# Antibody Fv variants against a bacterial iron-molybdenum cofactor biosynthesis domain

The Fv covers a patch of β-strands, neighbouring loops and part of a helix on its target, a bacterial dinitrogenase iron-molybdenum cofactor biosynthesis domain-containing protein. This surface mixes hydrophobic side chains with several glutamates and a lysine. Nothing here rests on measurement: all structures and effects on binding are predictions.

Target sequence: MKVAIPIFGPRVSPRFDYAPGLLLFKLEDGKVVESEKFSLQAWDRLQRMQKLHDLGVQTLICGGIDGHSARILSDSGIRVIAWVAGEAEEAMRCFLRGKLRPGVELCPRCRRGQRRGRRFPWE

Starting Fv: VH: QVQLKESGPGLVAPSQSLSITCTVSGLSLRDYDNNWVRQPPGKGLEWLGMIVLELVQQYNSTLKSRLSISKDNSKSQIFLKMNSLQTIDDARYYCVRTSEDGEPSEYWGQGTLVTVSA VL: QAVVTQESALTTSPGETVTLTCRSSTGAITKGHLPNWVQEKPDHLFTGLIGATNKRLPGVPARFSGSLIGDKAALTITGAQTEDEAIYFCALNLDSNYVFGGGTKLTVL

The two are predicted to dock like this:
């Protein structure tokens, strides 16, 4: 199984379409057997979605994602765990333990779509 | 001011393991690309691998079976371990920190010379 | 097995424009290969210049620019200076490996 996390520095990127980096994990028997980082800075939104498909991503763990992009990815067979806020390491650990849920698992109020007046759930 | 300093054994016997420590100052190790690169005497550069956070280790595919990269954020240190050294592994070994979070950056250490001899 | 090829040596003069090139044995270089340029000066002093094809790194003089020209990545020095005498390496991301070219020795006379 292949799992991807768009990142900004050490955190799950608050925006899917603006993330500068992507972490990719290959899992076998619930364990990470391979991992990679890709730069996304050369690509627009469509190219990013194509890259996820070409990499064979099966699960995307991300922050904010527009409804159109989420539908396209889901229709292509990618499970989207969206609106995750916090450190990418913690998100991945929660995922490996089977405890990561769609929405604001790490920041419950961020799941309501928008924190008041803030573009990013964290500072 | 960003500084990266490699510390290694200098001389290694054939078939032994190499361990090099990179100590980082002026930047957080929680930046997401900590690379190792080597330069054999009189030759070009070879990328060895990188660690991103504590979750991603990515290696040069031709060397992967001999390499291990890890880090200790509490000590601001990045580690390279390489097994089964031979004379072809003679090189200056560099840690290189790269970042792409908005504006790209690339910082090189001074390198540490490693010689494999009997 | 991919090979990244650069000119072995180039000579220029102060004030002139010089272009260094980088070619991949795998075919045309694209932005997705993330061409990167690094300068080596004496006593093993390495400085990153250009990342992601054309993005100048912090503190790098404006005379350095990166581009794609035909199938190649290029580093252009517009108005070369004597301190630009150095070895220049390109690197490409090829199948999740970073592969360096052999380096170009630039002489400024």
């Amino acid at each position: 199984m292949k799992v991807a996390i768009p990142i900004f520095g050490p955190r799950v990127s608050p925006r899917f379409d603006y993330a500068p980096g992507l972490l990719l994990f290959k899992l076998e028997d619930g364990k990470v057997v391979e991992s990679e980082k890709f730069s996304l800075q050369a690509w627009d939104r469509l190219q990013r979605m194509q890259k996820l498909h070409d990499l064979g991503v099966q699960t995307l763990i991300c922050g904010g994602i527009d409804g159109h992009s989420a539908r396209i990815l889901s229709d292509s067979g990618i499970r989207v765990i969206a609106w995750v806020a916090g450190e990418a390491e913690e998100a991945m650990r929660c995922f490996l333990r089977g405890k990561l849920r769609p929405g604001v698992e790490l920041c419950p109020r961020c799941r309501r779509g928008q924190r008041r007046g803030r573009r990013f759930p964290w500072e | 001011q960003v500084q990266l300093k490699e510390s290694g054994p200098g001389l290694v016997a054939p078939s032994q393991s190499l361990s090099i420590t990179c100590t980082v100052s002026g930047l957080s190790l929680r930046d997401y690309d900590n690379n190792w690169v080597r330069q054999p005497p009189g030759k070009g550069l070879e990328w060895l691998g990188m660690i991103v956070l504590e979750l991603v280790q990515q290696y040069n595919s031709t060397l992967k079976s001999r390499l291990s990269i890890s880090k200790d954020n509490s000590k601001s240190q990045i580690f390279l371990k390489m097994n089964s050294l031979q004379t072809i592994d003679d090189a200056r070994y560099y840690c290189v920190r790269t970042s792409e979070d908005g504006e790209p950056s690339e910082y090189w250490g001074q390198g540490t010379l490693v010689t494999v001899s009997a | 097995q991919a090979v990244v090829t650069q000119e072995s040596a180039l000579t220029t003069s102060p004030g002139e424009t010089v272009t260094l090139t980088c070619r991949s044995s795998t075919g045309a270089i694209t932005k997705g290969h993330l061409p990167n340029w690094v300068q080596e000066k004496p006593d093993h002093l390495f400085t990153g210049l250009i990342g992601a094809t054309n993005k100048r790194l912090p503190g790098v003089p404006a005379r350095f620019s990166g581009s794609l020209i035909g199938d190649k990545a290029a580093l252009t020095i517009t108005g070369a200076q004597t301190e630009d005498e150095a070895i220049y390496f390109c690197a490409l991301n090829l199948d999740s490996n970073y592969v360096f070219g052999g380096g170009t020795k630039l002489t400024v006379l």

Numbering is sequential along each chain. Fv residues are labelled heavy or light, and all others belong to the target. Each variant is made from the template, the best design so far.

In the starting Fv, CDR-H2 lies across target L23, F25, the S35 to K37 strand and the helix bearing E89 and M92. CDR-H1 pairs charges with K37 and E87, CDR-H3 reaches F8, S39 and Q41, and the light chain meets E36 and S39.

1. Light S96D replaces a CDR-L3 serine that rests against target E36 and hydrogen-bonds to it. The variant is predicted to bind far worse than the template. The model cannot place it reliably, so its contacts are unknown. Aspartate probably removes a hydrogen-bond donor while setting a negative charge beside the glutamate.

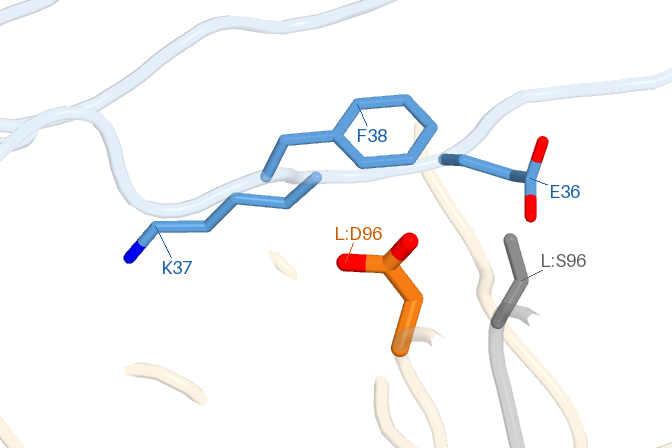
Light S96D beside target E36, K37 and F38, with the old side chain in gray, the new one in orange and target residues in blue. Here and below, any dashes link polar atoms that lie close in one sampled model; some don't hold up in repeat predictions, and the text doesn't count them.

2. Heavy Y32F/L53K changes a CDR-H1 tyrosine with no consistent target contact and a CDR-H2 leucine lying against P10 and E89. The pair scores far below the template. No dependable binding arrangement emerges. Putting a charged lysine into the leucine's packing site is the likelier cause, despite the nearby glutamate, but the variant does not separate the swaps.

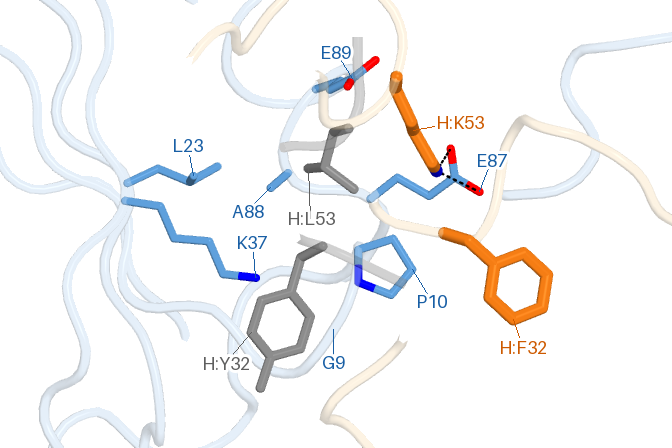
Heavy Y32F/L53K with target G9, P10, L23, K37, E87, A88 and E89.

3. Heavy G102E adds a side chain to a CDR-H3 glycine that only grazes target F8 and Q41. The swap is predicted to be tolerated, without gain, and the template stays. The glutamate leans on F8, a contact that may be too peripheral to matter.

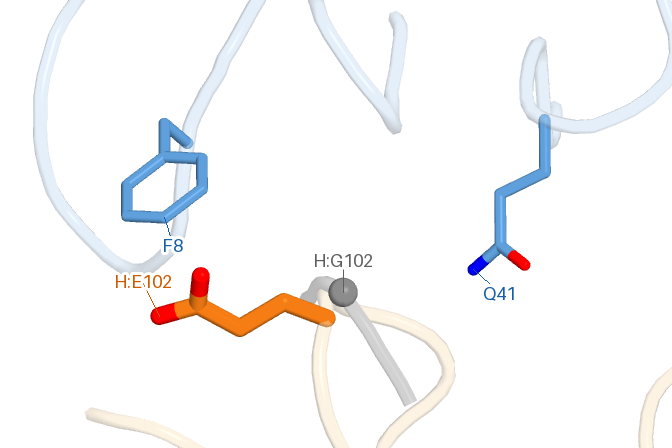
Heavy G102E with target F8 and Q41.

4. Heavy R30H/Y32F alters CDR-H1, where the arginine forms a salt bridge with target E87 and the tyrosine has no lasting partner. By the model, this variant is about as likely to bind as the template, which is retained. Histidine sits against P10, and phenylalanine remains without a steady contact. Both the bridge and the tyrosine hydroxyl seem dispensable, which strengthens the suspicion of heavy L53K in variant 2.

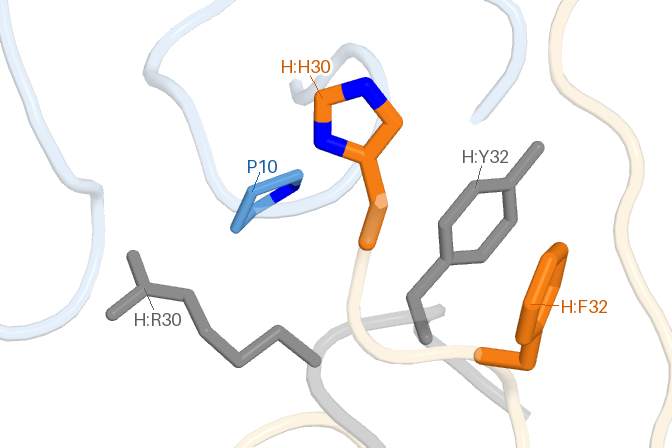
Heavy R30H/Y32F near target P10, with the old binder overlaid on the new pose.

5. Heavy D33W replaces a CDR-H1 aspartate that lies against target K37 and forms a salt bridge with it. This swap is predicted to be severely damaging. The model finds no convincing placement for the Fv. Tryptophan cannot complement the lysine's charge and may also be too large for the site.

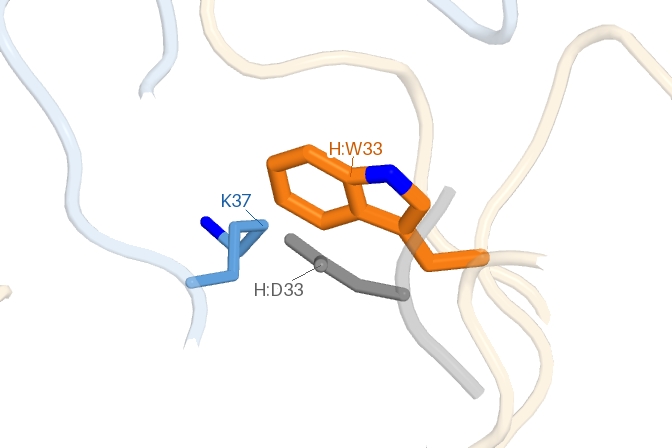
Heavy D33W with target K37.

6. Light S96E puts glutamate in place of the serine hydrogen-bonded to target E36. The model makes this Fv much less likely to bind. Its position on the target is uncertain. As with aspartate, repulsion from E36 is plausible, and the longer side chain brings no rescue.

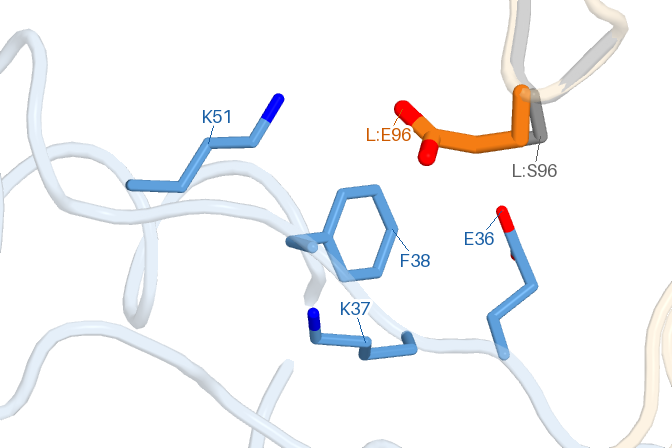
Light S96E overlaid on the earlier design's pose, with target E36, K37, F38 and K51.

7. Light S96L exchanges the same serine, the partner of target E36, for an uncharged, hydrophobic residue. It scores far below the template. Again there is no trustworthy complex to inspect. Charge alone cannot explain all three swaps here, but each removes the hydroxyl and adds bulk, so the hydrogen bond, the small size or both probably matter.

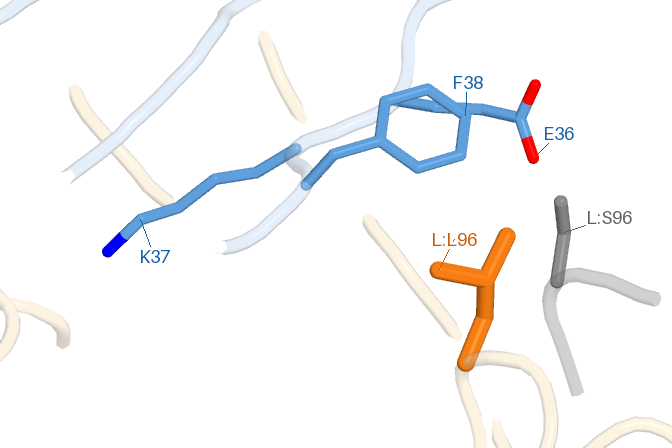
Light S96L with target E36, K37 and F38.

8. Heavy R30K keeps a positive charge where arginine pairs with target E87. Predicted binding is essentially unchanged, and the swap is not adopted. Lysine holds no stable contact with the target, further suggesting that this salt bridge contributes little.

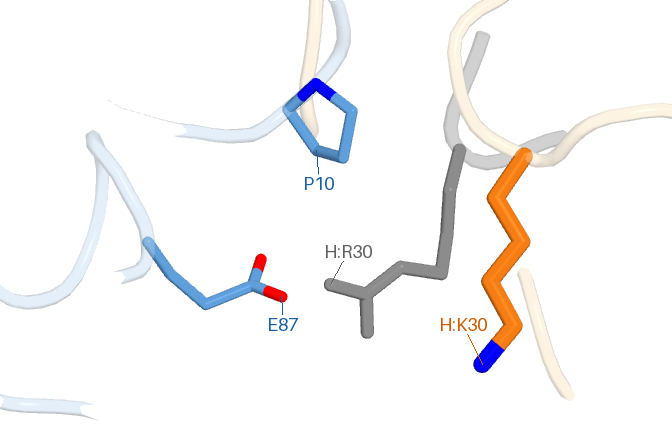
Heavy R30K with target P10 and E87.

9. Heavy E100F/light K31E changes a CDR-H3 glutamate that hydrogen-bonds to target S39 and, through its backbone, to Q41, along with a CDR-L1 lysine that brushes A42. The variant scores level with the template and does not replace it. Phenylalanine keeps the backbone bond but loses the bond to S39, while light E31 still only skims A42. Unless their effects cancel, neither original side chain appears important.

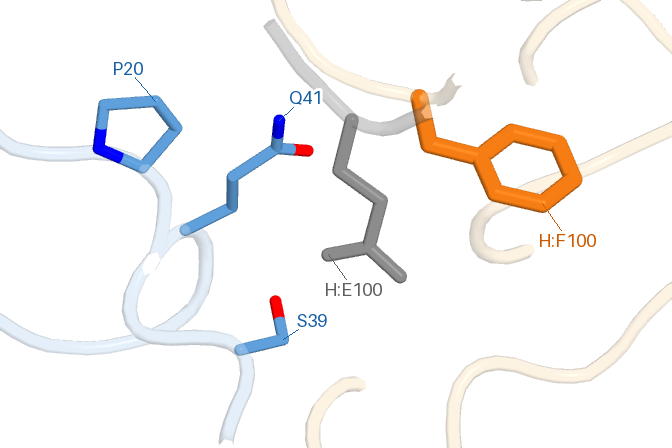
Heavy E100F with target P20, S39 and Q41.

10. Heavy G102D places aspartate at the glycine in faint contact with target F8 and Q41. The result is predicted to bind about as well as the template, which stands. Like glutamate, aspartate settles against F8. There seems to be room here, but an acid has little to gain from an aromatic neighbour.

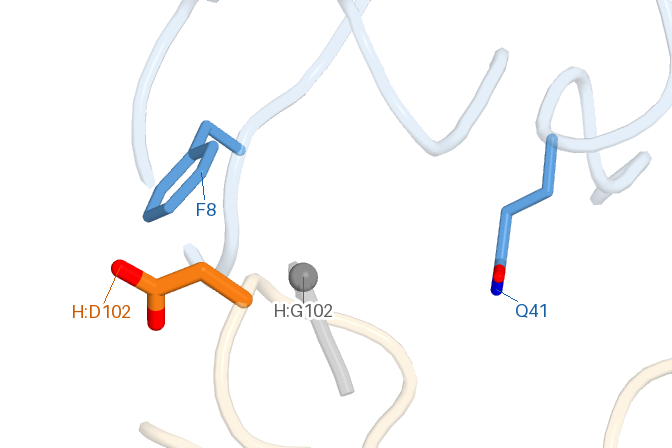
Heavy G102D with target F8 and Q41.

11. Heavy V52F enlarges a CDR-H2 valine that touches target K37. The variant is predicted to bind better and becomes the template. Phenylalanine keeps the K37 contact and reaches I7 and L23, probably filling hydrophobic space that valine leaves open. Elsewhere, heavy L55 gains a backbone hydrogen bond to E89, and framework residue heavy K64 gains a salt bridge with E34. Heavy E54 no longer holds its charge close to E89, and heavy E100 loses its bond to S39. Some of the benefit may come from this wider adjustment.

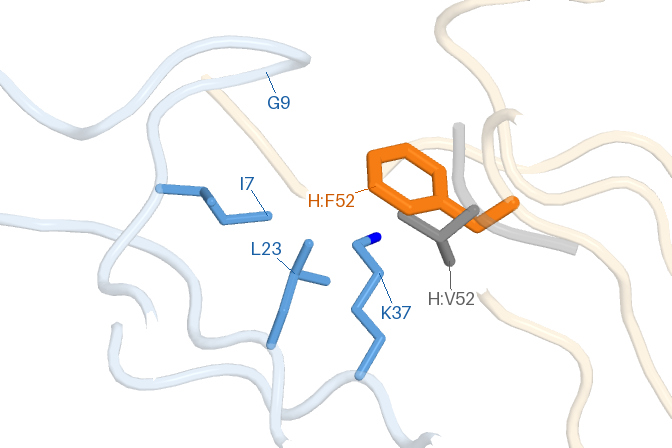
Heavy V52F with target I7, G9, L23 and K37.

12. Heavy Q57K/light G32K replaces a CDR-H2 glutamine whose backbone hydrogen-bonds to target S35 and a CDR-L1 glycine that just reaches A42 and W43. Together the swaps are predicted to be advantageous, and both enter the template. Heavy K57 preserves the backbone bond, while light K32 lies against W43. Lysine's long chain and positive tip suit a tryptophan ring, and added positive charge may also suit the target's nearby glutamates. Neither swap is tested alone, so the gain belongs to the pair.

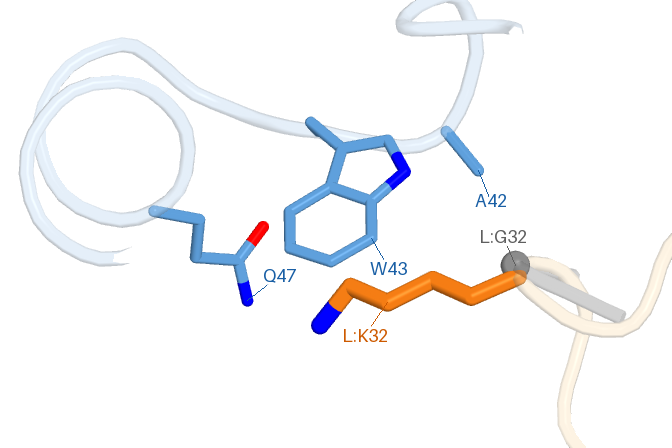
Light G32K with target A42, W43 and Q47.

13. Heavy R30T/D101E changes the arginine bridged to target E87 and a CDR-H3 aspartate that, in this template, hydrogen-bonds to the backbone of G9. The combination is predicted to be tolerated but no better, and is left out. Threonine makes only glancing contact with P10, and glutamate rests on P20 instead of bonding to G9. Both positions appear adaptable, perhaps because water readily replaces their polar contacts.

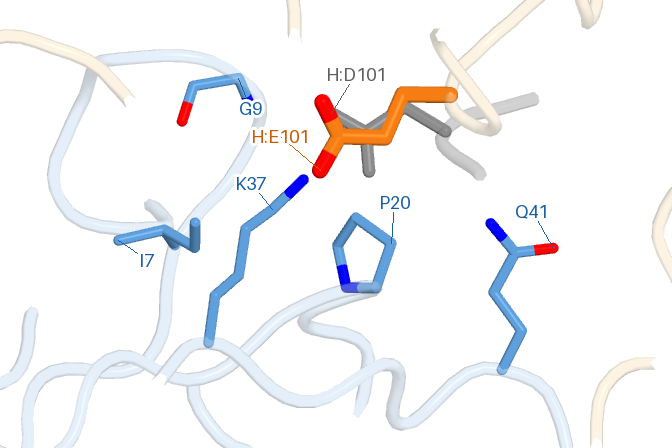
Heavy D101E with target I7, G9, P20, K37 and Q41.

14. Heavy L53W/K57Q enlarges the leucine against target P10 and E89 and restores glutamine at the position backbone-bonded to S35. By the model, the variant is far less likely to bind, so the template is kept. Tryptophan contacts L23, A88 and E89 but leaves P10, and heavy Q57 scarcely reaches S35. Heavy E54 and heavy L55 lose their backbone bonds to E89, and the latter also parts from F25. The bulky ring probably displaces CDR-H2, although losing the lysine may contribute.

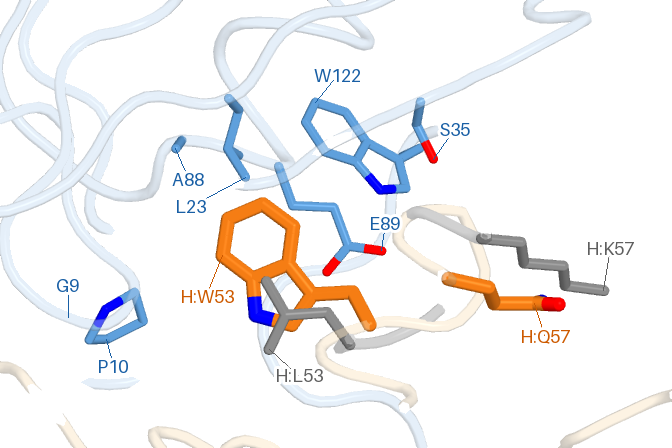
Heavy L53W/K57Q with target G9, P10, L23, S35, A88, E89 and W122.

15. Heavy L53Y/light K32R swaps the leucine beside target P10 and E89 and the lysine lying on W43. This Fv is predicted to bind much worse, and neither swap is kept. Tyrosine hydrogen-bonds to the P10 backbone and touches P10, L23, A88 and E89. Arginine stays on W43, and light K55 gains a hydrogen bond to Q41. However, heavy L55 loses its packing against F25, E89 and M92. The swaps are not separated, but the aromatic ring probably makes its own contacts at the expense of a more valuable neighbour.

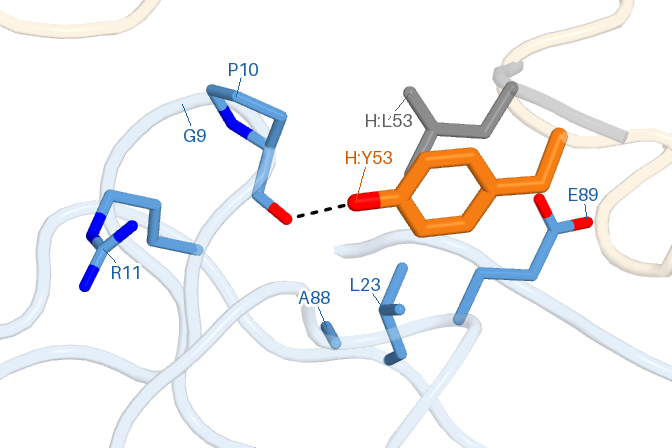
Heavy L53Y with target G9, P10, R11, L23, A88 and E89.

The best design overall is variant 12, which carries heavy V52F/Q57K and light G32K. It is predicted to bind far better than the starting Fv, with moderate confidence in the modelled interface.

Final Fv: VH: QVQLKESGPGLVAPSQSLSITCTVSGLSLRDYDNNWVRQPPGKGLEWLGMIFLELVKQYNSTLKSRLSISKDNSKSQIFLKMNSLQTIDDARYYCVRTSEDGEPSEYWGQGTLVTVSA VL: QAVVTQESALTTSPGETVTLTCRSSTGAITKKHLPNWVQEKPDHLFTGLIGATNKRLPGVPARFSGSLIGDKAALTITGAQTEDEAIYFCALNLDSNYVFGGGTKLTVL

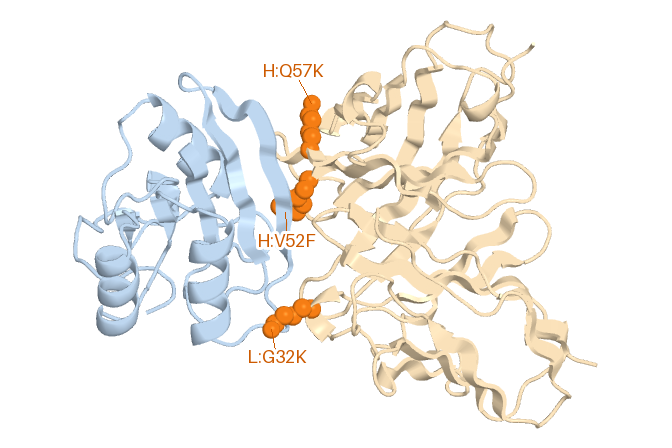
The whole final complex, with the target in pale blue, the Fv in pale orange and side chains that differ from the start as orange spheres.

Against this target, the predictions favor an interface built around CDR-H2. An aromatic side chain at heavy 52 reaches target I7, L23 and K37, while heavy 53 does best as leucine among the residues tried. Heavy L55 and heavy V56 cover the hydrophobic surface around F25, and the loop's backbone bonds to S35 and E89. Nearby, the model favors aspartate at heavy 33 for K37 and a small hydrogen-bond donor, serine, at light 96 for E36. Lysines at heavy 57 and light 32 are favored as a pair, the latter against W43. Heavy 30, 100, 101 and 102 and light 31 accept the swaps tried without predicted gain.

The predictions argue against acidic or larger residues at light 96, tryptophan at heavy 33, and probably lysine or large aromatics at heavy 53. Extra contacts are not expected to help if they unseat heavy L55 or break the backbone bonds of CDR-H2.